Scientist: The target is a BON domain-containing protein from Myxococcia.

Target sequence: MMHLDRPYEFDDDEARTRLRALADYWHAKHGIAATWTEDEVTLSGRVKGVKFEGRVQIGGGHVKAEVKAGFLAEKLGGRHYVQRKLDDYLDPAKTIEALQARVPR

Starting antibody Fv, numbered sequentially along each chain: VH: QVQLVESGGGVVQPGRSLRLSCAASGFLVDYFKMHWVRQAPGKGLEWVALIRPIPDKKYYADSVKGRFTISRDNSKNTVYLQVNTLRAEDTALYYCARAAYRRARPRGIWFDYWGQGTLVTVSS VL: QSVLTQPPSVSAAPGQMVTISCSGSSSNIGRYGVSWYQHLPGTAPKLLIYDDSKRPSGIPDRFSGSKSGTSVTLGITGLQTGDEADYYCGTARKGDKRAVFGGGTKLTVL

Folding the sequences together gives this model.
């Protein structure tokens, strides 16, 4: 179980939209499904046959993620990958348009 | 090249309905807060409605609440305003506008892109 | 539902400067960032100033904005005939959910 906590300075709506772009990127690239509520997204899918589950809470200036991945995915640096994606998508220097454009097709 | 193009206006009698459309290009409408703003003849700008990207919530000016419905179709990249039970005071040029995202405090709202508007005329 | 108050019109000669005021309350201008829009008849409104004093890319620095308490001012220097337009201030109320606008100011360039 990976636990990540990434603060942000912009409002919660911007944070949700940025995570929407990341979820859309993962959906297009890996087939990961996302289910949204107002302050939470649940991620699920398979990456190279391994079950992946995540729960991400957004609010109060923080993105808090709990991610379950298979043993092999964690060995392949999955925490560092997820942390880098959160840092990248929550970087205020990145525009919403640029993040959105990363989604294949 | 962000662009917003409104359509669906026309001349209608009081009590009738229209559906206004705002076709967007250069961005995806479901990533942005999208608004309708109107301008009655000889008057200033009046905010009408908002649809948020996530969560998908809708907000209305008191003058139109219960009569107007904002919606979007992400497959067509289009925002709609269903304008029902039209009254003479609803006569206006209706603009679609995109809210910019804020980077820092204080909080606020401003519109970085607008369409050219679609005219609704309610006359007897 | 605060109404923002602007003068109905201002005028000046080409090359001169003009200011346009916008007055509100502690529940709108005193609390939230203010934007200014240029509206040329027959065109879309155009954002000139956001967050009280910031200019978007492509807006020349002869357009400026300032805030004092519950009032804001748009300044335009080096007036050109193409600046003849309606100018609106706008801000939020109830956070980022609802916008309010001033009544607009018609700028006439002699």
């Amino acid at each position: 179980m990976m636990h990540l906590d990434r603060p942000y300075e912009f409002d919660d709506d911007e944070a949700r939209t940025r995570l929407r772009a990341l979820a859309d990127y993962w959906h297009a690239k890996h087939g990961i499904a996302a289910t949204w509520t107002e302050d939470e997204v649940t991620l699920s899918g398979r990456v190279k046959g391994v079950k992946f589950e995540g729960r991400v809470q957004i609010g109060g200036g923080h993105v808090k993620a709990e991610v379950k991945a298979g043993f092999l995915a964690e060995k392949l640096g999955g925490r560092h990958y997820v942390q880098r994606k959160l840092d990248d998508y929550l970087d205020p220097a990145k525009t919403i348009e640029a993040l959105q454009a990363r989604v294949p097709r | 090249q962000v662009q917003l193009v409104e359509s669906g206006g026309g001349v209608v009698q009081p009590g009738r309905s229209l559906r206004l459309s705002c076709a967007a290009s250069g961005f995806l409408v479901d990533y942005f807060k999208m608004h309708w703003v109107r301008q009655a003849p000889g008057k200033g700008l009046e905010w009408v409605a908002l649809i948020r990207p996530i969560p998908d919530k809708k907000y209305y000016a008191d003058s139109v609440k219960g009569r107007f419905t904002i919606s979007r179709d992400n497959s067509k990249n289009t925002v709609y305003l269903q304008v029902n039970t039209l009254r003479a005071e609803d006569t206006a040029l209706y603009y679609c506008a995109r809210a910019a995202y804020r980077r820092a405090r204080p909080r606020g709202i401003w519109f970085d892109y607008w369409g050219q508007g679609t005219l609704v005329t309610v006359s007897s | 539902q605060s109404v923002l108050t602007q003068p109905p019109s201002v005028s000046a000669a080409p090359g001169q400067m003009v200011t346009i005021s916008c007055s509100g309350s502690s529940s709108n201008i005193g609390r939230y960032g203010v934007s200014w829009y240029q509206h040329l008849p027959g065109t879309a409104p155009k954002l000139l100033i956001y967050d009280d004093s910031k200019r978007p890319s492509g807006i020349p620095d002869r357009f400026s904005g300032s805030k004092s308490g519950t009032s804001v001012t748009l300044g335009i220097t080096g007036l050109q005939t193409g600046d003849e337009a309606d100018y609106y201030c706008g801000t939020a109320r109830k956070g980022d959910k609802r916008a309010v606008f001033g009544g607009g100011t018609k700028l006439t360039v002699l």

All structures and binding outcomes here are computer predictions, not measurements.

What happens with heavy D30E and P55A together?

Colleague: The pair is predicted to be severely damaging. In the parent, heavy D30 forms a salt bridge and a backbone hydrogen bond with target R20, while heavy P55 rests against target E38. The mutant cannot be placed reliably, and neither replacement can be blamed alone.

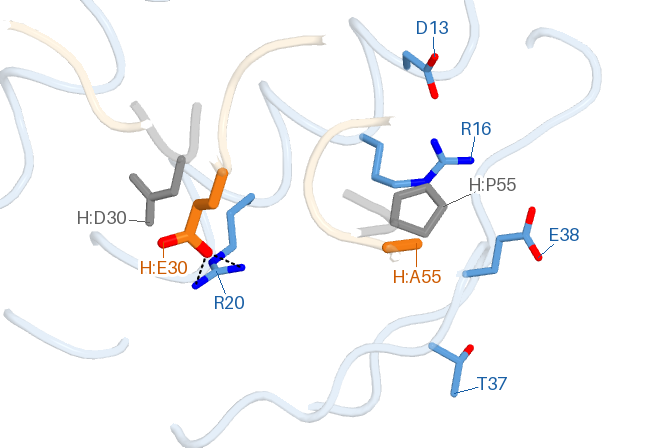
Heavy D30E and P55A near target R20 and E38, with old side chains gray, new ones orange and target residues blue. Only one of the repeated predictions is pictured each time, with dashes for its possible hydrogen bonds; the text counts only contacts that most of the models share.

Scientist: And heavy Y31W with R103K?

Colleague: This is predicted to be very damaging. Heavy Y31 normally nestles among target T17, R20, A21, I96 and Q100 and hydrogen-bonds to D24, whereas heavy R103 only grazes the target. Tryptophan may fit poorly, but there is no dependable pose to check.

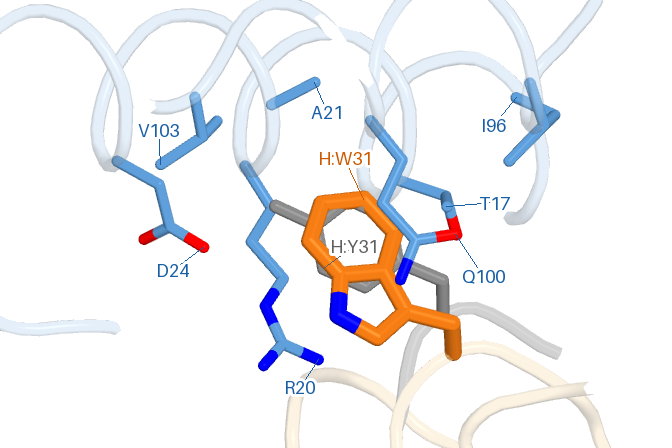
Heavy Y31W among target T17, R20, A21 and D24.

Scientist: What about heavy R98Y with Y101L?

Colleague: They are predicted to be highly damaging, leaving the binding mode uncertain. The parent's heavy R98 pairs with target E97, and heavy Y101 lies against target E14, T17 and I96, hydrogen-bonding to T17. The replacements remove both that charge and that hydroxyl, so either could matter.

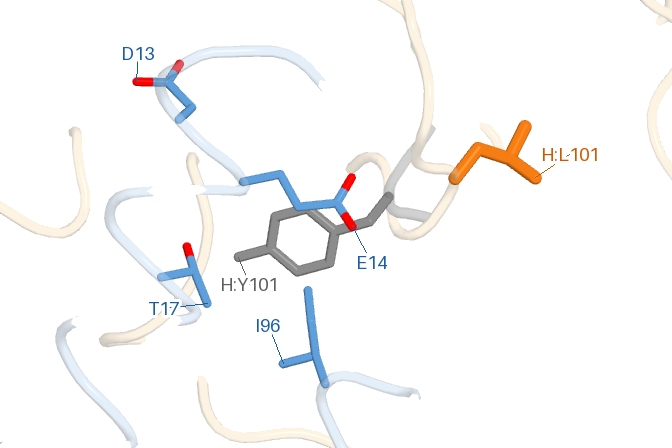
Heavy Y101L beside target E14, T17 and I96.

Scientist: How does heavy I54L fare?

Colleague: It is predicted to be tolerated, with essentially no change, so the parent stays. Leucine keeps isoleucine's contacts with target R20 and W36 but loses R16, suggesting some latitude in shape.

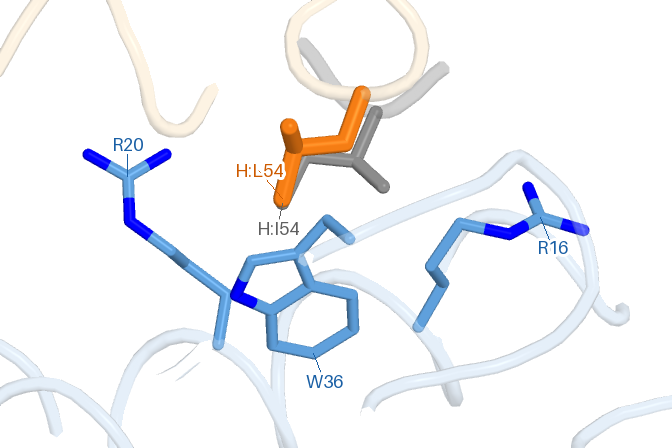
Heavy I54L with target R16, R20 and W36.

Scientist: And heavy Y101N alone?

Colleague: That is predicted to be severely damaging, and no convincing complex emerges. Asparagine can hydrogen-bond, but probably lacks the reach and surface that tyrosine offers target E14, T17 and I96.

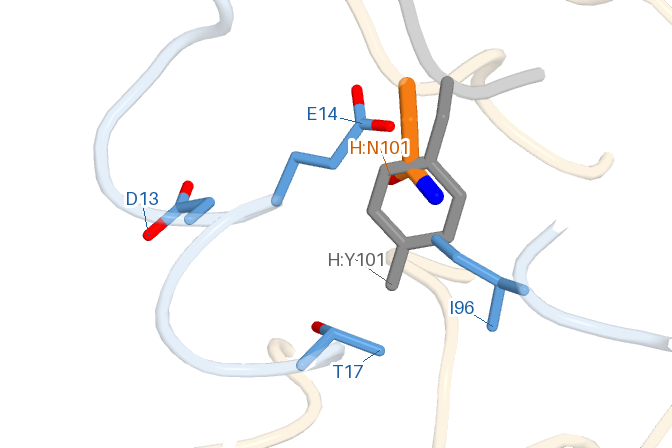
Heavy Y101N near target E14, T17 and I96.

Scientist: What does heavy P55L do?

Colleague: It is predicted to be strongly advantageous, and this mutant becomes the parent. Where proline meets only target E38, leucine also reaches W36 and T37. The longer nonpolar side chain plausibly buries more of that strand.

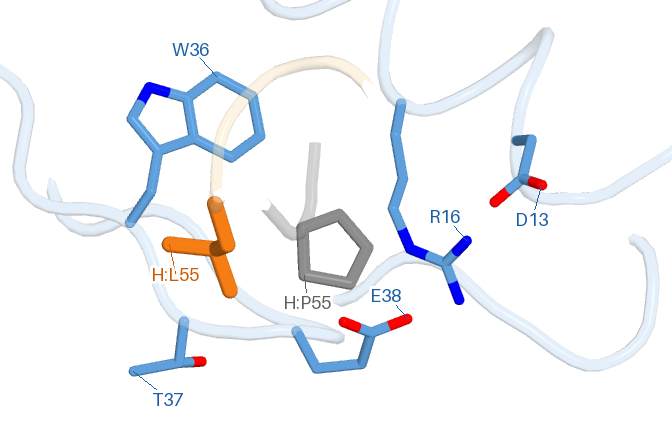
Heavy P55L beside target W36, T37 and E38.

Scientist: How about heavy L28R with R52K?

Colleague: Together they are predicted to be advantageous, and both carry forward. Heavy R28 preserves leucine's contacts with target Q100 and adds a hydrogen bond to the backbone of target V103. Heavy K52 keeps the salt bridge to target D13, giving up one to E38 but escaping the like charge of R16. Heavy R107 also loses contact with target D11. Either replacement could supply the gain.

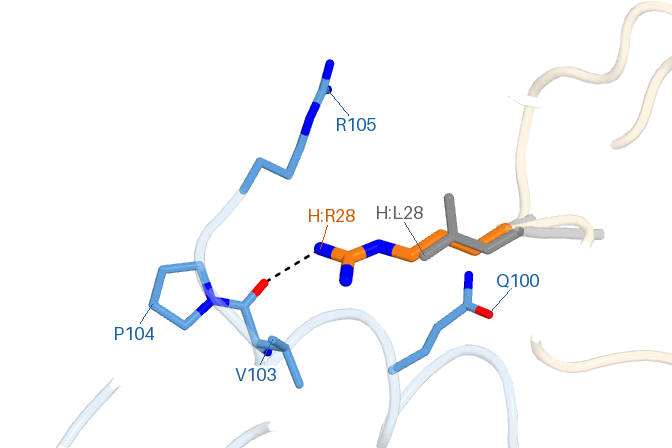
Heavy L28R near target Q100 and V103.

Scientist: And heavy F32G?

Colleague: This replacement is predicted to be very damaging. The ring leans on target I96 and E97, while glycine makes no lasting contact. Heavy R28's backbone hydrogen bond to target Q100 and heavy K33's salt bridge to target D13 also disappear, so the ring may brace the loop.

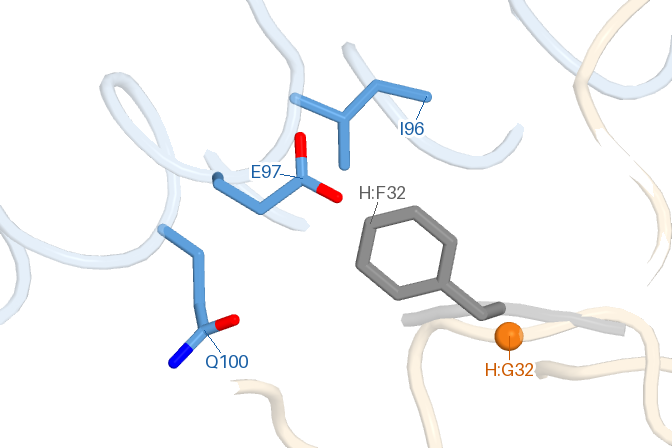
Heavy F32G with target I96, E97 and Q100.

Scientist: What comes of heavy F27H with I54W?

Colleague: The combination is predicted to be damaging. Heavy H27 loses phenylalanine's faint touch on target E97 and Q100. Heavy W54 retains target R16 but loses R20 and W36, and heavy Y31 leaves target I96. Tryptophan may be too bulky, though its effect is not isolated.

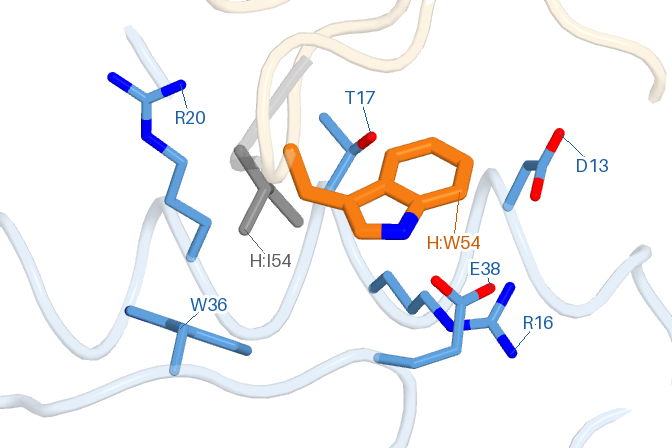
Heavy I54W among target R16, R20 and W36.

Scientist: And heavy Y101T?

Colleague: It is predicted to be highly damaging, with no trustworthy pose. Threonine has a hydroxyl, but presumably cannot present it to target T17 while also covering E14 and I96.

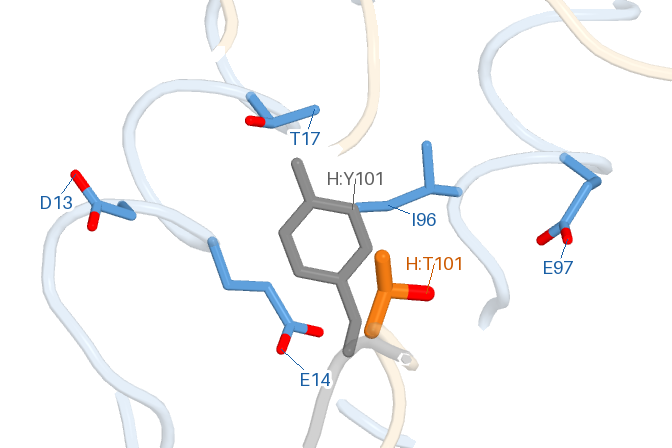
Heavy Y101T beside target E14, T17 and I96.

Scientist: What about heavy I54V with R103S?

Colleague: This mutant is predicted to be advantageous and becomes the parent. Heavy V54 still meets target R16, R20 and W36. Heavy S103 only skims target F10 and E14, losing the hydrogen bond that the parent's arginine makes to target P92's backbone. Elsewhere, heavy K52 settles against target D13, heavy R28 trades its backbone hydrogen bond to target Q100 for a side-chain one, and heavy Y31 loses target I96. These shifts do not clearly explain the gain.

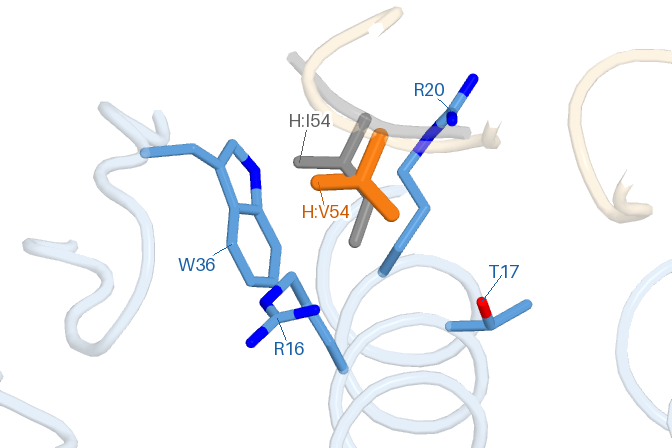
Heavy I54V near target R16, R20 and W36.

Scientist: How do heavy Y31S and R105Y fare together?

Colleague: They are predicted to be severely damaging, and the complex is unresolved. The parent's heavy R105 merely brushes target Y8, E9, F10 and G61. Losing heavy Y31's broad packing and bond to target D24 seems the likelier cause, but the pair cannot establish that.

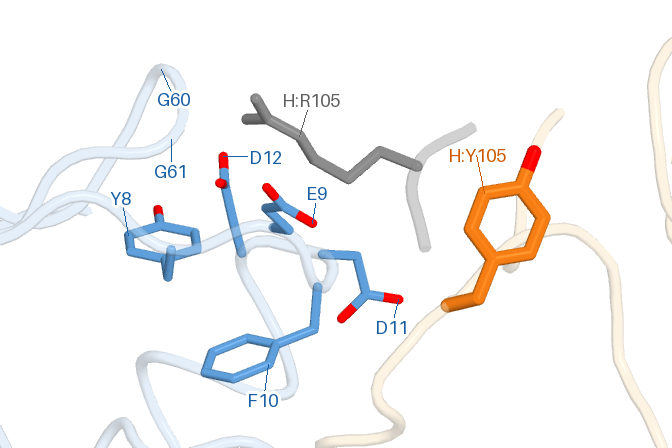
Heavy R105Y, overlaid on the earlier design's pose, near target Y8, E9, F10 and G61.

Scientist: What does heavy Y101N do in this parent?

Colleague: Again it is predicted to be very damaging. This time asparagine touches target E14 and I96, but both the packing and the hydrogen bond with T17 are gone, which suggests that reaching T17 matters.

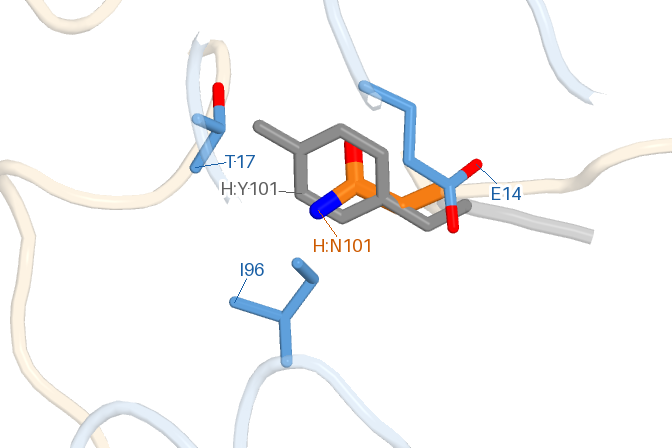
Heavy Y101N with target E14, T17 and I96.

Scientist: And heavy Y31D?

Colleague: That is predicted to be highly damaging. Aspartate gains a salt bridge to target R20 and touches I96, while heavy R28 and K33 gain bridges to target D24 and D11, respectively. These apparently cannot repay the loss of tyrosine's packing and its hydrogen bond to D24. Heavy R28 also ends up near the positive target R20.

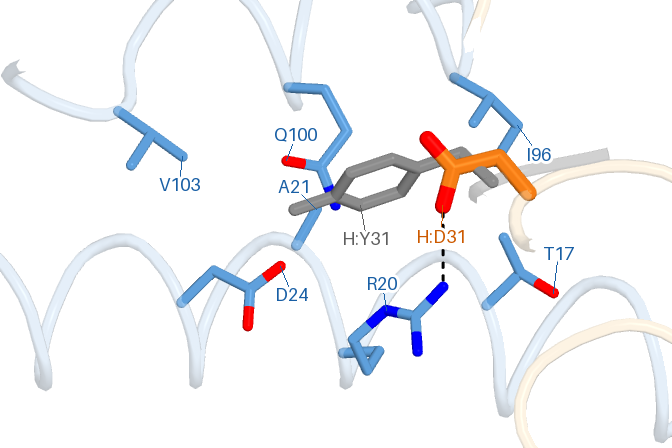
Heavy Y31D among target R20, D24 and I96.

Scientist: What about heavy F32D with K52Y?

Colleague: The pair is predicted to be severely damaging, without a reliable pose. Aspartate would put a negative charge where the ring meets target I96 and E97, and tyrosine cannot keep lysine's salt bridge to target D13. Both are plausible causes.

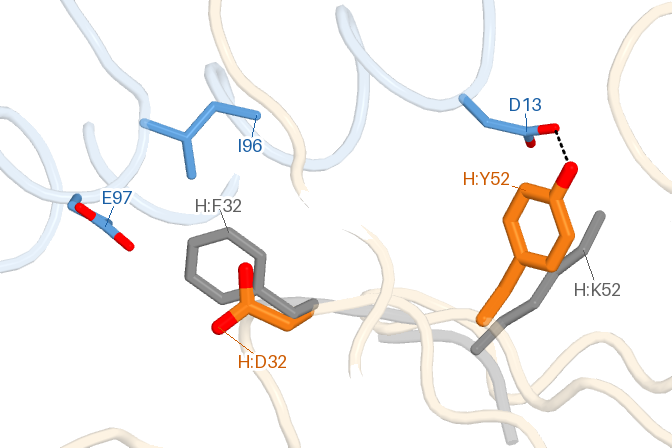
Heavy F32D and K52Y near target D13, I96 and E97.

Scientist: And heavy Y31H with K33Y?

Colleague: This mutant is predicted to be very damaging, and its placement is uncertain. Histidine may fall short of target D24, while replacing heavy K33 removes a charge partner for target D13. Their effects cannot be separated.

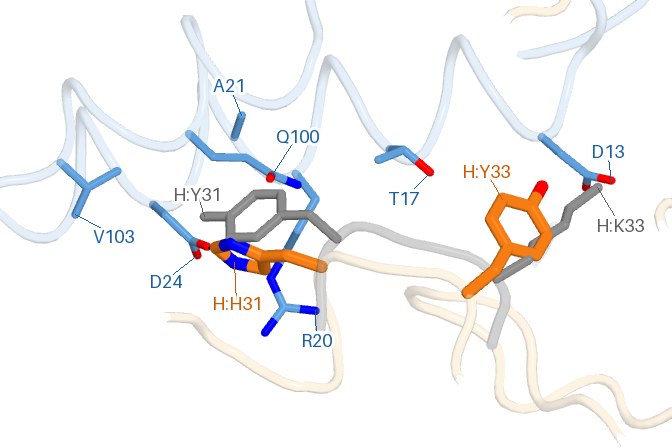
Heavy Y31H and K33Y beside target D13, R20 and D24.

Scientist: How does heavy F32Y fare?

Colleague: It is predicted to be highly damaging. Tyrosine keeps target I96 but loses E97, and heavy R28 loses its hydrogen bond to target Q100, although heavy Y31 regains I96. The site may not accommodate even an added hydroxyl.

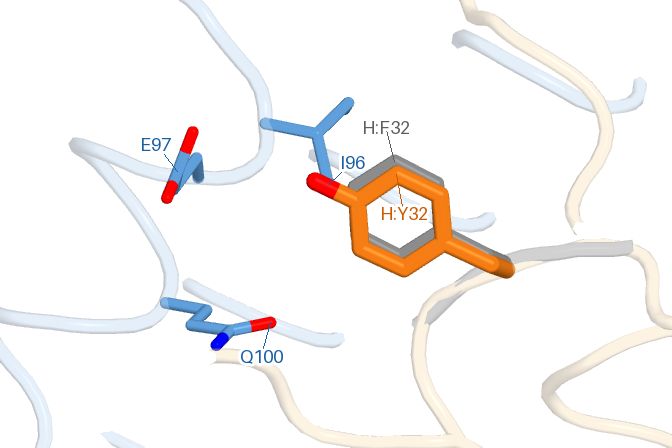
Heavy F32Y with target I96, E97 and Q100.

Scientist: And heavy K52R with Y101N?

Colleague: Together they are predicted to be severely damaging, and no credible pose remains. Arginine could still pair with target D13, as it does in the starting design. Heavy Y101N is damaging by itself in this parent, so it probably accounts for much of the loss.

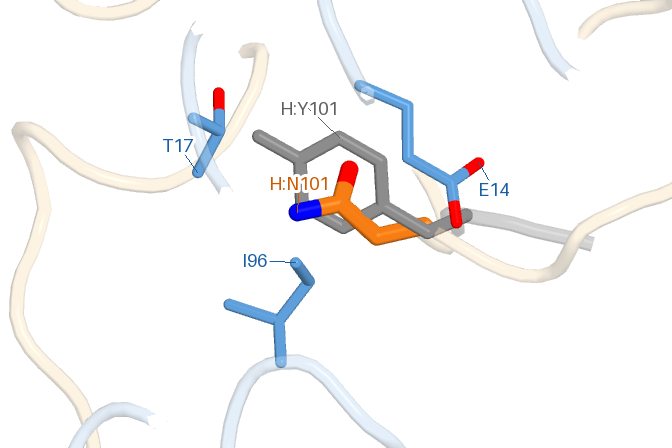
Heavy Y101N near target E14, T17 and I96.

Scientist: Which design is best overall?

Colleague: The one carrying heavy L28R, R52K, I54V, P55L and R103S, with the light chain unchanged. Its predicted binding is far better than the starting design's, and its interface is modelled with confidence.

Its sequence is: VH: QVQLVESGGGVVQPGRSLRLSCAASGFRVDYFKMHWVRQAPGKGLEWVALIKPVLDKKYYADSVKGRFTISRDNSKNTVYLQVNTLRAEDTALYYCARAAYRSARPRGIWFDYWGQGTLVTVSS VL: QSVLTQPPSVSAAPGQMVTISCSGSSSNIGRYGVSWYQHLPGTAPKLLIYDDSKRPSGIPDRFSGSKSGTSVTLGITGLQTGDEADYYCGTARKGDKRAVFGGGTKLTVL

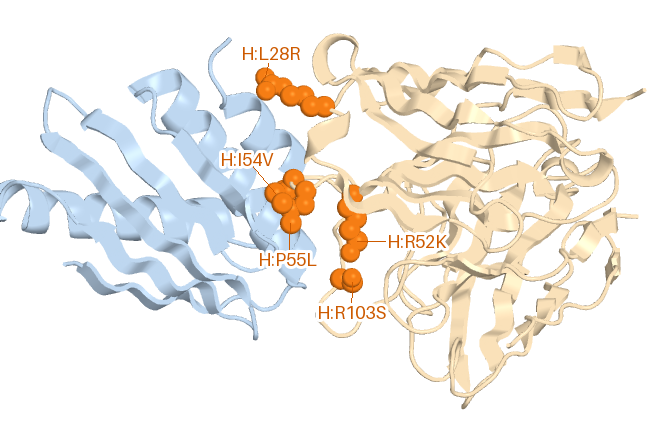
The whole final complex, with the target pale blue, the binder pale orange and side chains that differ from the start as orange spheres.

Scientist: So what does this target want from a binder?

Colleague: The predictions favor heavy-chain aromatic rings against the target's helices. Heavy Y31 and Y101 combine broad packing with hydrogen bonds to target D24 and T17, respectively, while heavy F32 covers target I96 and E97.

Around them, the favored design has complementary charges: heavy K33 and K52 for target D13, heavy K57 for target E38, heavy R98 for target E97 and heavy D30 for target R20. Heavy R28 hydrogen-bonds to target Q100. None of these is tested alone, so their individual value is less certain.

Near target W36, the predictions favor aliphatic side chains: leucine at heavy 55, the clearest single gain, and valine, isoleucine or leucine at heavy 54. They argue against shrinking the aromatic residues, trading a ring for a salt bridge, adding a hydroxyl at heavy 32 and, more tentatively, putting a bulky ring at heavy 54.